User: The target is a putative transmembrane anti-sigma factor from Burkholderiaceae: MEVGAADPKRLAAWLSARIGQPVRAPSLDEYGYALLGGRLLPGDAGPAAQLMYQRADGARVTLYMTAYDARRLAPRAMSADGRYTYFWSDRGMGYALSGRGDEQRLRELAIDACGALGGPTDAWKG

The starting nanobody, numbered sequentially along its chain, is: EVQLVESGGGLVQPGGSLRLSCAASGFTSGDFVMGWFRQAPGQEREFVAWIYWSDGSAYYSDSAKGRFTISRDNAKNTVYLQMNSLKPEDTGVYFCAKLDVDFSSGRGKTSWGQGTQVTVSS

The two are predicted to dock like this:
Amino acid sequence: MEVGAADPKRLAAWLSARIGQPVRAPSLDEYGYALLGGRLLPGDAGPAAQLMYQRADGARVTLYMTAYDARRLAPRAMSADGRYTYFWSDRGMGYALSGRGDEQRLRELAIDACGALGGPTDAWKG
Amino acid sequence: EVQLVESGGGLVQPGGSLRLSCAASGFTSGDFVMGWFRQAPGQEREFVAWIYWSDGSAYYSDSAKGRFTISRDNAKNTVYLQMNSLKPEDTGVYFCAKLDVDFSSGRGKTSWGQGTQVTVSS
Repeated sequence: MEVGAADPKRLAAWLSARIGQPVRAPSLDEYGYALLGGRLLPGDAGPAAQLMYQRADGARVTLYMTAYDARRLAPRAMSADGRYTYFWSDRGMGYALSGRGDEQRLRELAIDACGALGGPTDAWKG
Repeated sequence: EVQLVESGGGLVQPGGSLRLSCAASGFTSGDFVMGWFRQAPGQEREFVAWIYWSDGSAYYSDSAKGRFTISRDNAKNTVYLQMNSLKPEDTGVYFCAKLDVDFSSGRGKTSWGQGTQVTVSS
């Protein structure tokens, strides 16, 4: 079942109940990305949340969130076929932000999403 | 078929103000945002500000915060951008955009205006 972004608090509450941990939907509006909605996906550690964002020019970003047993994982990056994915974890949650296009822009989005979720943005310095 | 018509651009001195308008026609019901992007010569189009039509929540880029205010008039299907303390780096073509959300496809549909020129020069 998918839930639209018309009420981000309702979306976050719905996802939190299904994942069993507090989930927040970070705003990427300051970069021109509107939250379109979220859905549950099967994951190795139980259900995961996927948030979908889009810019007016068609650029898309997804944020994947799941329960994660490791303490804190330093940010990592992966790329394949023009798609960049940034991973991190914080306080029992794992995150992956993914999109196509400009690597520098996507990294900035990942850093901001990390900060909006209460994570340590200084860990991204490299 | 959504049509967006911008107005209010012009030439101003640094420190001046302008108010842009964007009137929308051909509305369909649903969730959407409307706002502004700008493009300077030789540069990519960049986000300036937008507003969610459902609740009026407004968001701004770092370069716009504190100087620009976006607002809406639901009765006129119009969005406004009040631009104060303008700087030469604000020069560019300002495009109105409307992003309609379609959850059945998981994607948004974008409509663009033709743009209005803003020039900040002494």

Reply: All structures and binding effects here are computed, not measured, and reflect how a structure prediction model judges the interface.

User: What do Y52R, Y59R and G108Y do to the nanobody?

Reply: Predicted affinity decreases sharply. In the starting binder, CDR2 residues Tyr52 and Tyr59 lie against target Asp29, with Tyr52 hydrogen-bonding to it, while the backbone of Gly108 in CDR3 bonds to target Gln54. The variant has no reliable pose, so its new contacts are unknown.

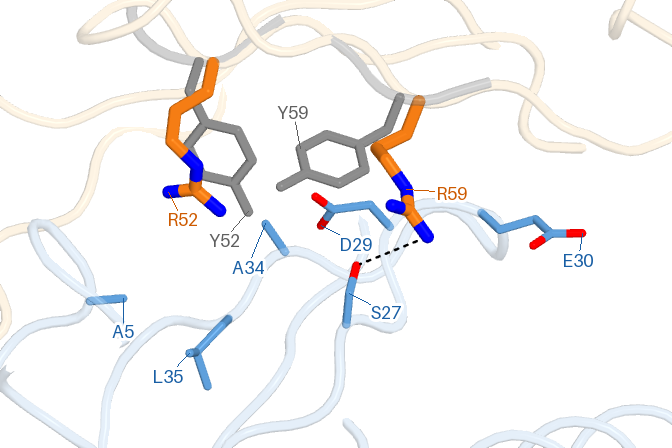
Y52R and Y59R near target Asp29 and Glu30, with old side chains gray, new ones orange and target residues blue. Throughout, dashed lines are the polar contacts of just the one model drawn; the description keeps to bonds found in a majority of the models.

User: What about Y59R, L99N, G106E and R107E?

Reply: This variant scores below the start, which remains the current lead. Binder Arg107 sits near the like-charged target Arg60, so glutamate looks complementary. But the trial also replaces Gly106, whose backbone bonds to that arginine, along with Tyr59 and the lightly engaged Leu99. No dependable pose shows whether a salt bridge forms.

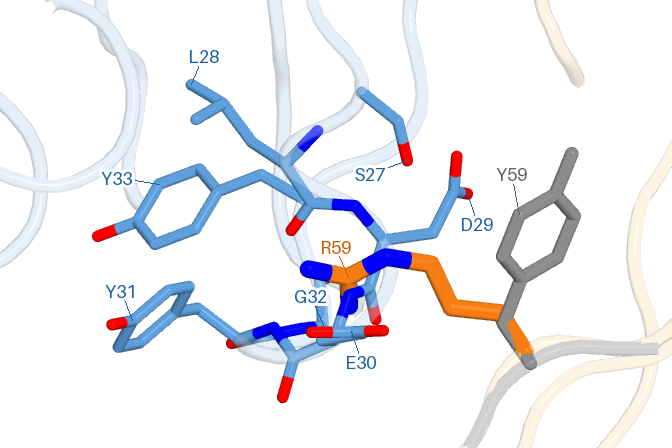
Y59R, overlaid on the lead's pose, near target Asp29 and Glu30.

User: How do W50Y, Y52F, Y59R and G106D fare?

Reply: They are predicted to impair binding. The lead's Trp50 and Tyr52 both hydrogen-bond to target Asp29. Phenylalanine lacks the necessary hydroxyl, and tyrosine positions its donor differently from tryptophan. The aspartate may lose its partners, though the variant's placement is uncertain.

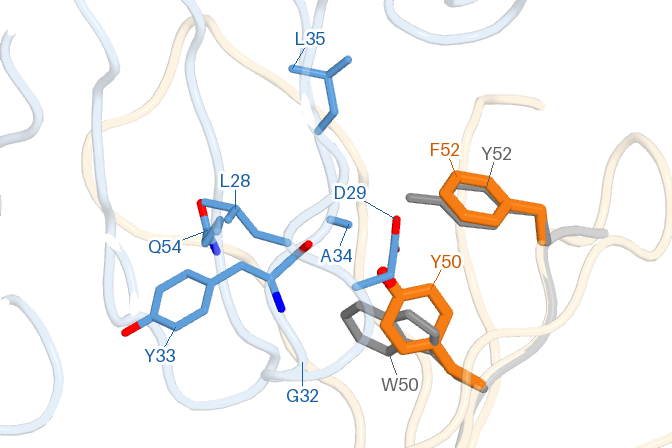
W50Y and Y52F, overlaid on the lead's pose, near target Asp29 and Ala34.

User: And W50Y with V101I, F103S and G108Q?

Reply: That is a much poorer predicted binder. In the lead, Trp50 covers target Gly32, Tyr33 and Ala34, Val101 meets target Leu36, and Phe103 rests on target Gly4. Glycines leave backbone exposed for flat rings to cover, so shrinking or removing those rings may cost packing. No settled pose confirms this.

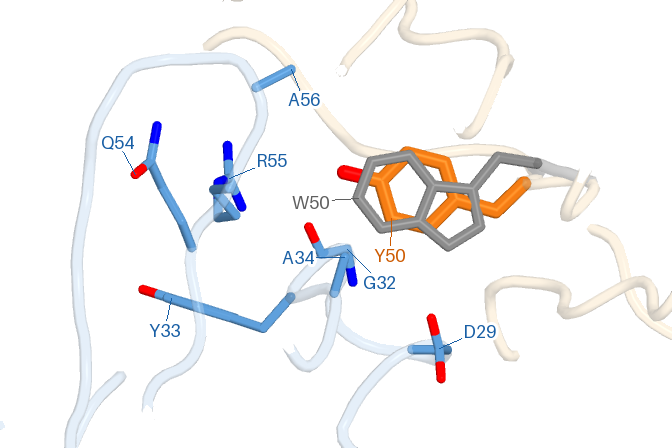
W50Y, overlaid on the lead's pose, beside target Gly32, Tyr33 and Ala34.

User: What happens with Y59H, V101L and G108Y?

Reply: They are predicted to diminish binding greatly, and the model cannot place the variant securely. Leucine preserves the hydrophobic character facing target Leu36, whereas tyrosine adds considerable bulk where the binder's backbone approaches target Gln54. Crowding is plausible, but the trial does not isolate it.

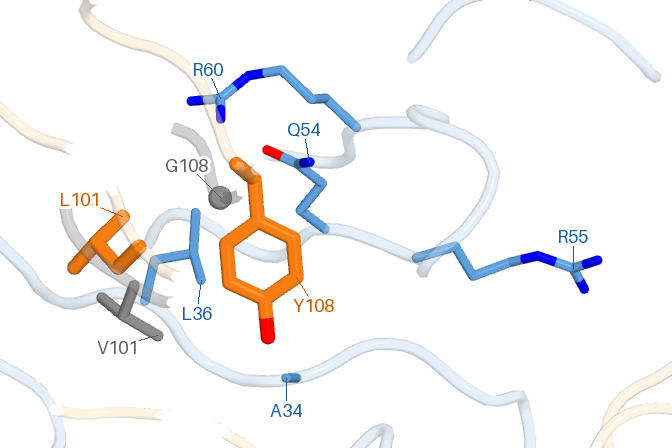
G108Y and V101L, overlaid on the lead's pose, near target Leu36 and Gln54.

User: Suppose the changes are Y59P, G106N, G108Y and T110V.

Reply: The result scores far below the current lead, with no trustworthy pose. Binder Gly106, Gly108 and Thr110 originally hydrogen-bond to target Arg60, Gln54 and the Ala56 backbone, respectively. Replacing the glycines may restrict the loop's shape, and valine lacks threonine's hydroxyl.

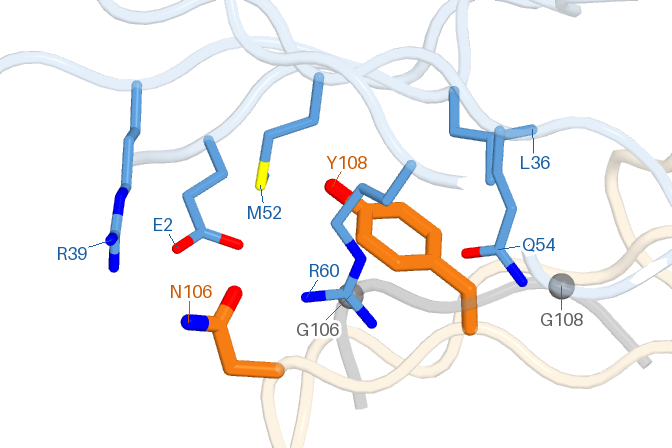
G108Y and G106N near target Gln54 and Arg60.

User: What do S29F, D31N and Y52R give?

Reply: A large decrease in predicted affinity. In the lead's CDR1, Ser29 has no steady target contact and Asp31 only grazes target Ala6. Replacing Tyr52 removes its bond to target Asp29, yet arginine could pair with that acid too. With the new pose unresolved, the contacts do not explain the loss.

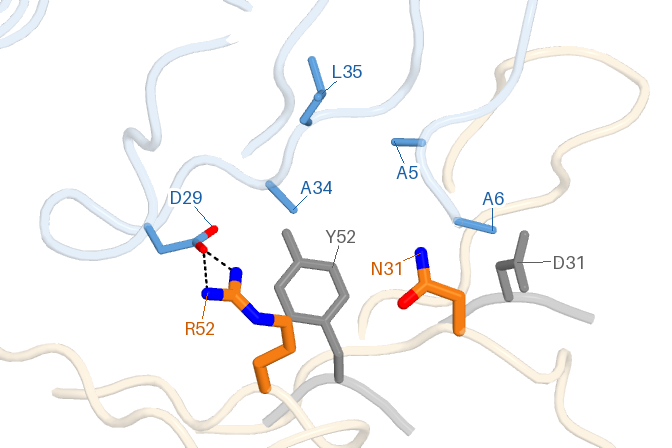
Y52R and D31N near target Ala6 and Asp29.

User: How about Y59I, F103L and G108Y?

Reply: This combination is predicted to impair binding severely. It removes the rings lying on target Asp29 and Gly4 and again replaces the glycine beside target Gln54. Aliphatic side chains may cover those surfaces less well, but no reliable structure separates the effects.

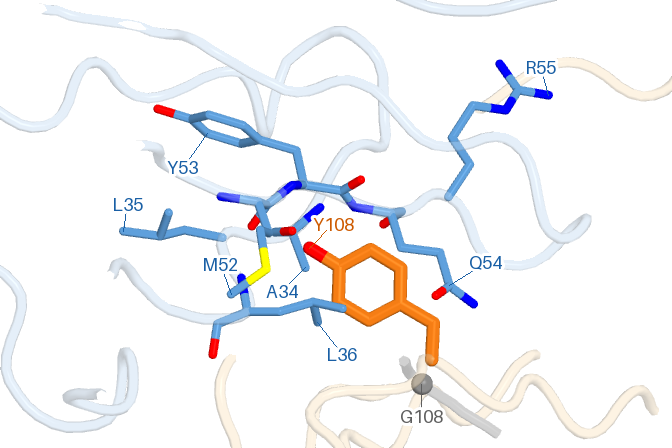
G108Y, overlaid on the lead's pose, near target Leu36 and Gln54.

User: And Y52T, V101T, F103V and G108A?

Reply: The design scores well below the current lead, and its docking is uncertain. The shorter Thr52 and Val103 may not reach target Asp29 and Gly4, while Thr101 brings polarity toward target Leu36. Whether alanine alone would fit at binder position 108 stays open.

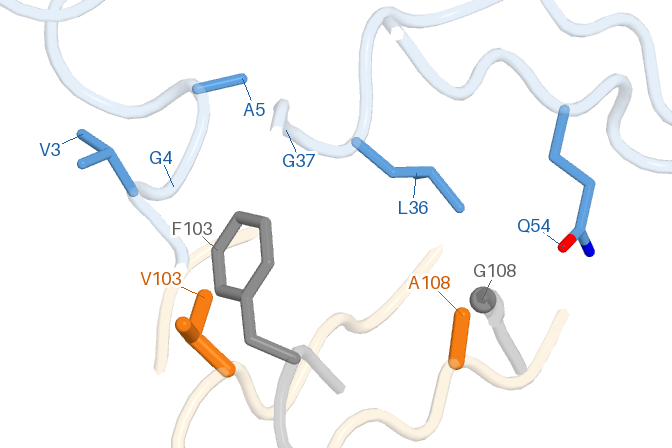
F103V and G108A, overlaid on the lead's pose, near target Gly4 and Gln54.

User: What follows from W50L, Y59G, F103S and G106A?

Reply: Predicted affinity decreases steeply. The binder gives up aromatic side chains that cover target Asp29, Gly32 to Ala34, and Gly4, along with Trp50's hydrogen bond. Lost surface coverage is a reasonable inference, although no convincing pose emerges.

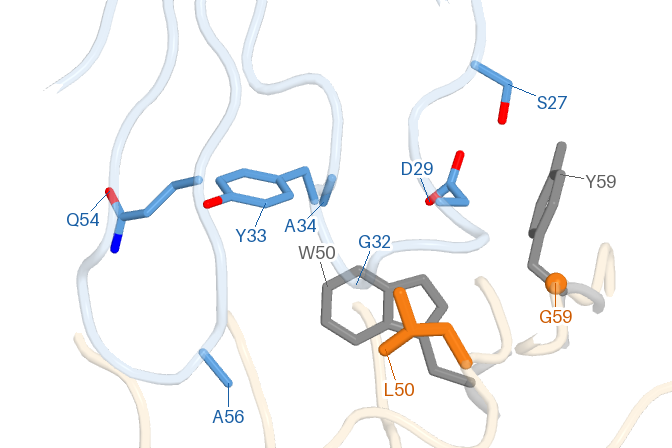
W50L and Y59G, overlaid on the lead's pose, near target Asp29 and Gly32.

User: Where do V101L, G106L and R107D land?

Reply: They score far below the current lead. Aspartate would remove the like-charge pairing with target Arg60, but leucine at binder position 106 might disturb the backbone bond to that same residue. Without a credible pose, neither effect can be checked.

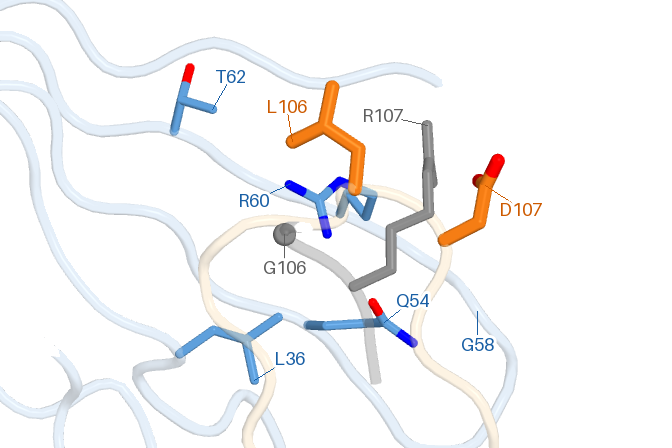
G106L and R107D, overlaid on the lead's pose, near target Gln54 and Arg60.

User: What about Y52F, F103M, R107L and G108L?

Reply: They make a far poorer predicted binder, with no well-defined placement. Any relief from removing a positive charge beside target Arg60 is apparently outweighed, perhaps by losing the hydroxyl at target Asp29, the ring at Gly4 or the close backbone approach to Gln54.

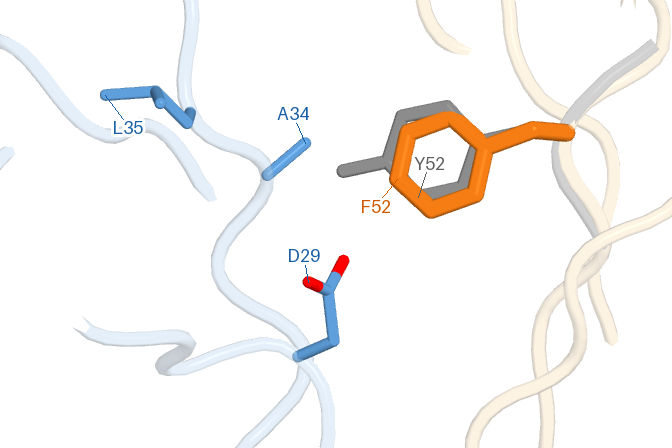
Y52F, overlaid on the lead's pose, near target Asp29, Ala34 and Leu35.

User: How do L99Y, F103H, G106D and R107D compare?

Reply: They are predicted to diminish binding substantially. Binder Leu99 only brushes target Ala34 and Gln54, so tyrosine could either fill space or crowd it. Histidine puts a smaller, more polar ring by target Gly4, and the acids near target Arg60 bring no rescue. The new contacts cannot be determined.

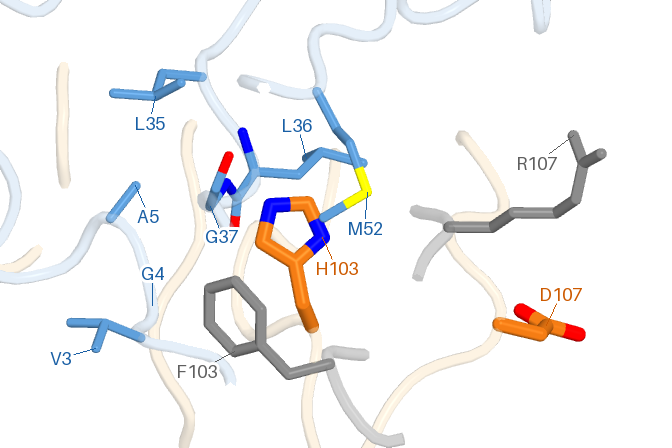
F103H and R107D, overlaid on the lead's pose, with target Gly4, Leu36 and Met52.

User: What happens with Y52R, F103Y and R107K?

Reply: Predicted affinity increases greatly, and this becomes the current lead. Tyr103 keeps a ring on target Gly4. Lys107, though still positive, lies against target Arg60 without the close approach of like charges. Arg52 trades tyrosine's hydrogen bond for glancing contacts with target Ala5, Asp29, Ala34 and Leu35.

Elsewhere, binder Val33 gains packing against target Ala34, as does Trp50 against target Asp29. Target Glu30 loses both its unfavorable proximity to binder Asp62 and its packing with binder Lys65. Reduced repulsion and a shifted fit may help, but no single change earns the credit, and Y52R also appears in two heavy losses.

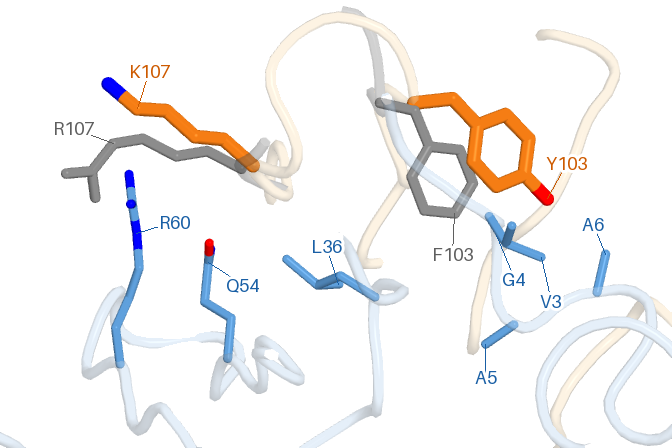
F103Y and R107K near target Gly4, Leu36 and Arg60.

User: From that lead, what do D31N, S54R, V101L and K107R do?

Reply: They are predicted to improve binding and are carried forward. Asn31 and Arg54 still rest against target Ala6 but lose their predecessors' hydrogen bonds to its backbone. Leu101 meets target Ala34 where valine met Leu36, and Tyr103 now reaches target Leu36 and Met52. The restored Arg107 only skims target Arg60, while binder Asp62 again nears target Glu30. Broader hydrophobic packing may outweigh the costs, though V101L also features in losing combinations.

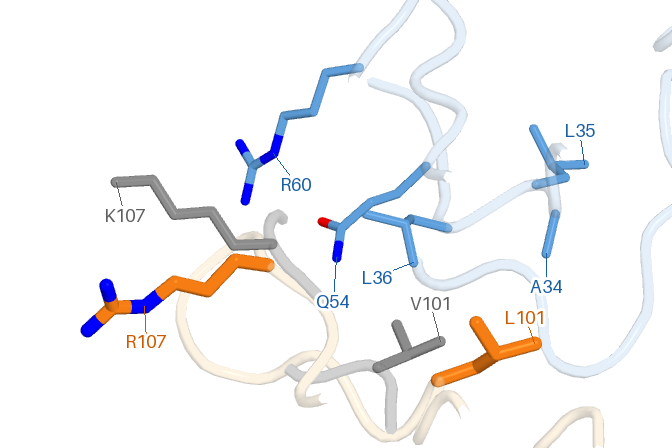
K107R and V101L near target Ala34, Leu36 and Arg60.

User: Which design is best overall?

Reply: That last one, which carries D31N, Y52R, S54R, V101L and F103Y and scores far above the start: EVQLVESGGGLVQPGGSLRLSCAASGFTSGNFVMGWFRQAPGQEREFVAWIRWRDGSAYYSDSAKGRFTISRDNAKNTVYLQMNSLKPEDTGVYFCAKLDLDYSSGRGKTSWGQGTQVTVSS

Its interface is predicted with moderate confidence. Binder Arg52, Lys65 and Glu44 form salt bridges with target Asp29, Glu30 and Arg105, respectively.

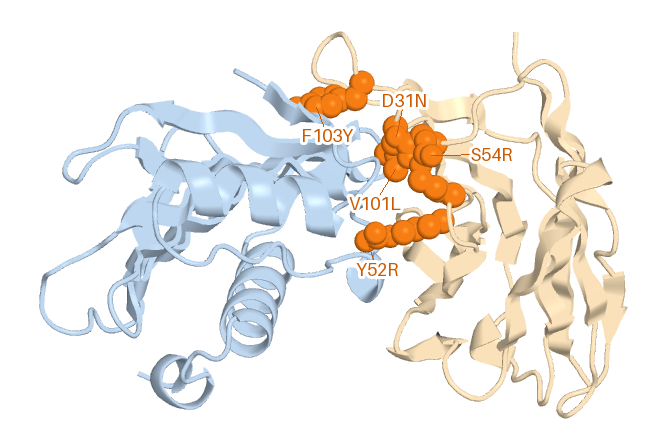
The final complex, with the target pale blue, the binder pale orange and side chains that differ from the start as orange spheres.

User: What does this target want from a binder?

Reply: Around target Asp29 to Ala34, the predictions favor aromatic coverage from binder Phe47, Trp50 and Tyr59, plus a hydrogen-bond donor at 52, where arginine succeeds only in some combinations. They favor a large ring at binder position 103, with tyrosine spanning target Gly4, Leu36 and Met52, and an aliphatic side chain at 101. Along target Gln54 to Arg60, they favor keeping the backbone bonds of binder Gly106 and Gly108, with Thr110, Phe37 and Trp112 against target Ala56.

The combinations to avoid, by these predictions, replace either binder glycine, Trp50 or Tyr59, or put an acid at 107. Every trial bundles several changes, so these preferences for individual positions remain inferences.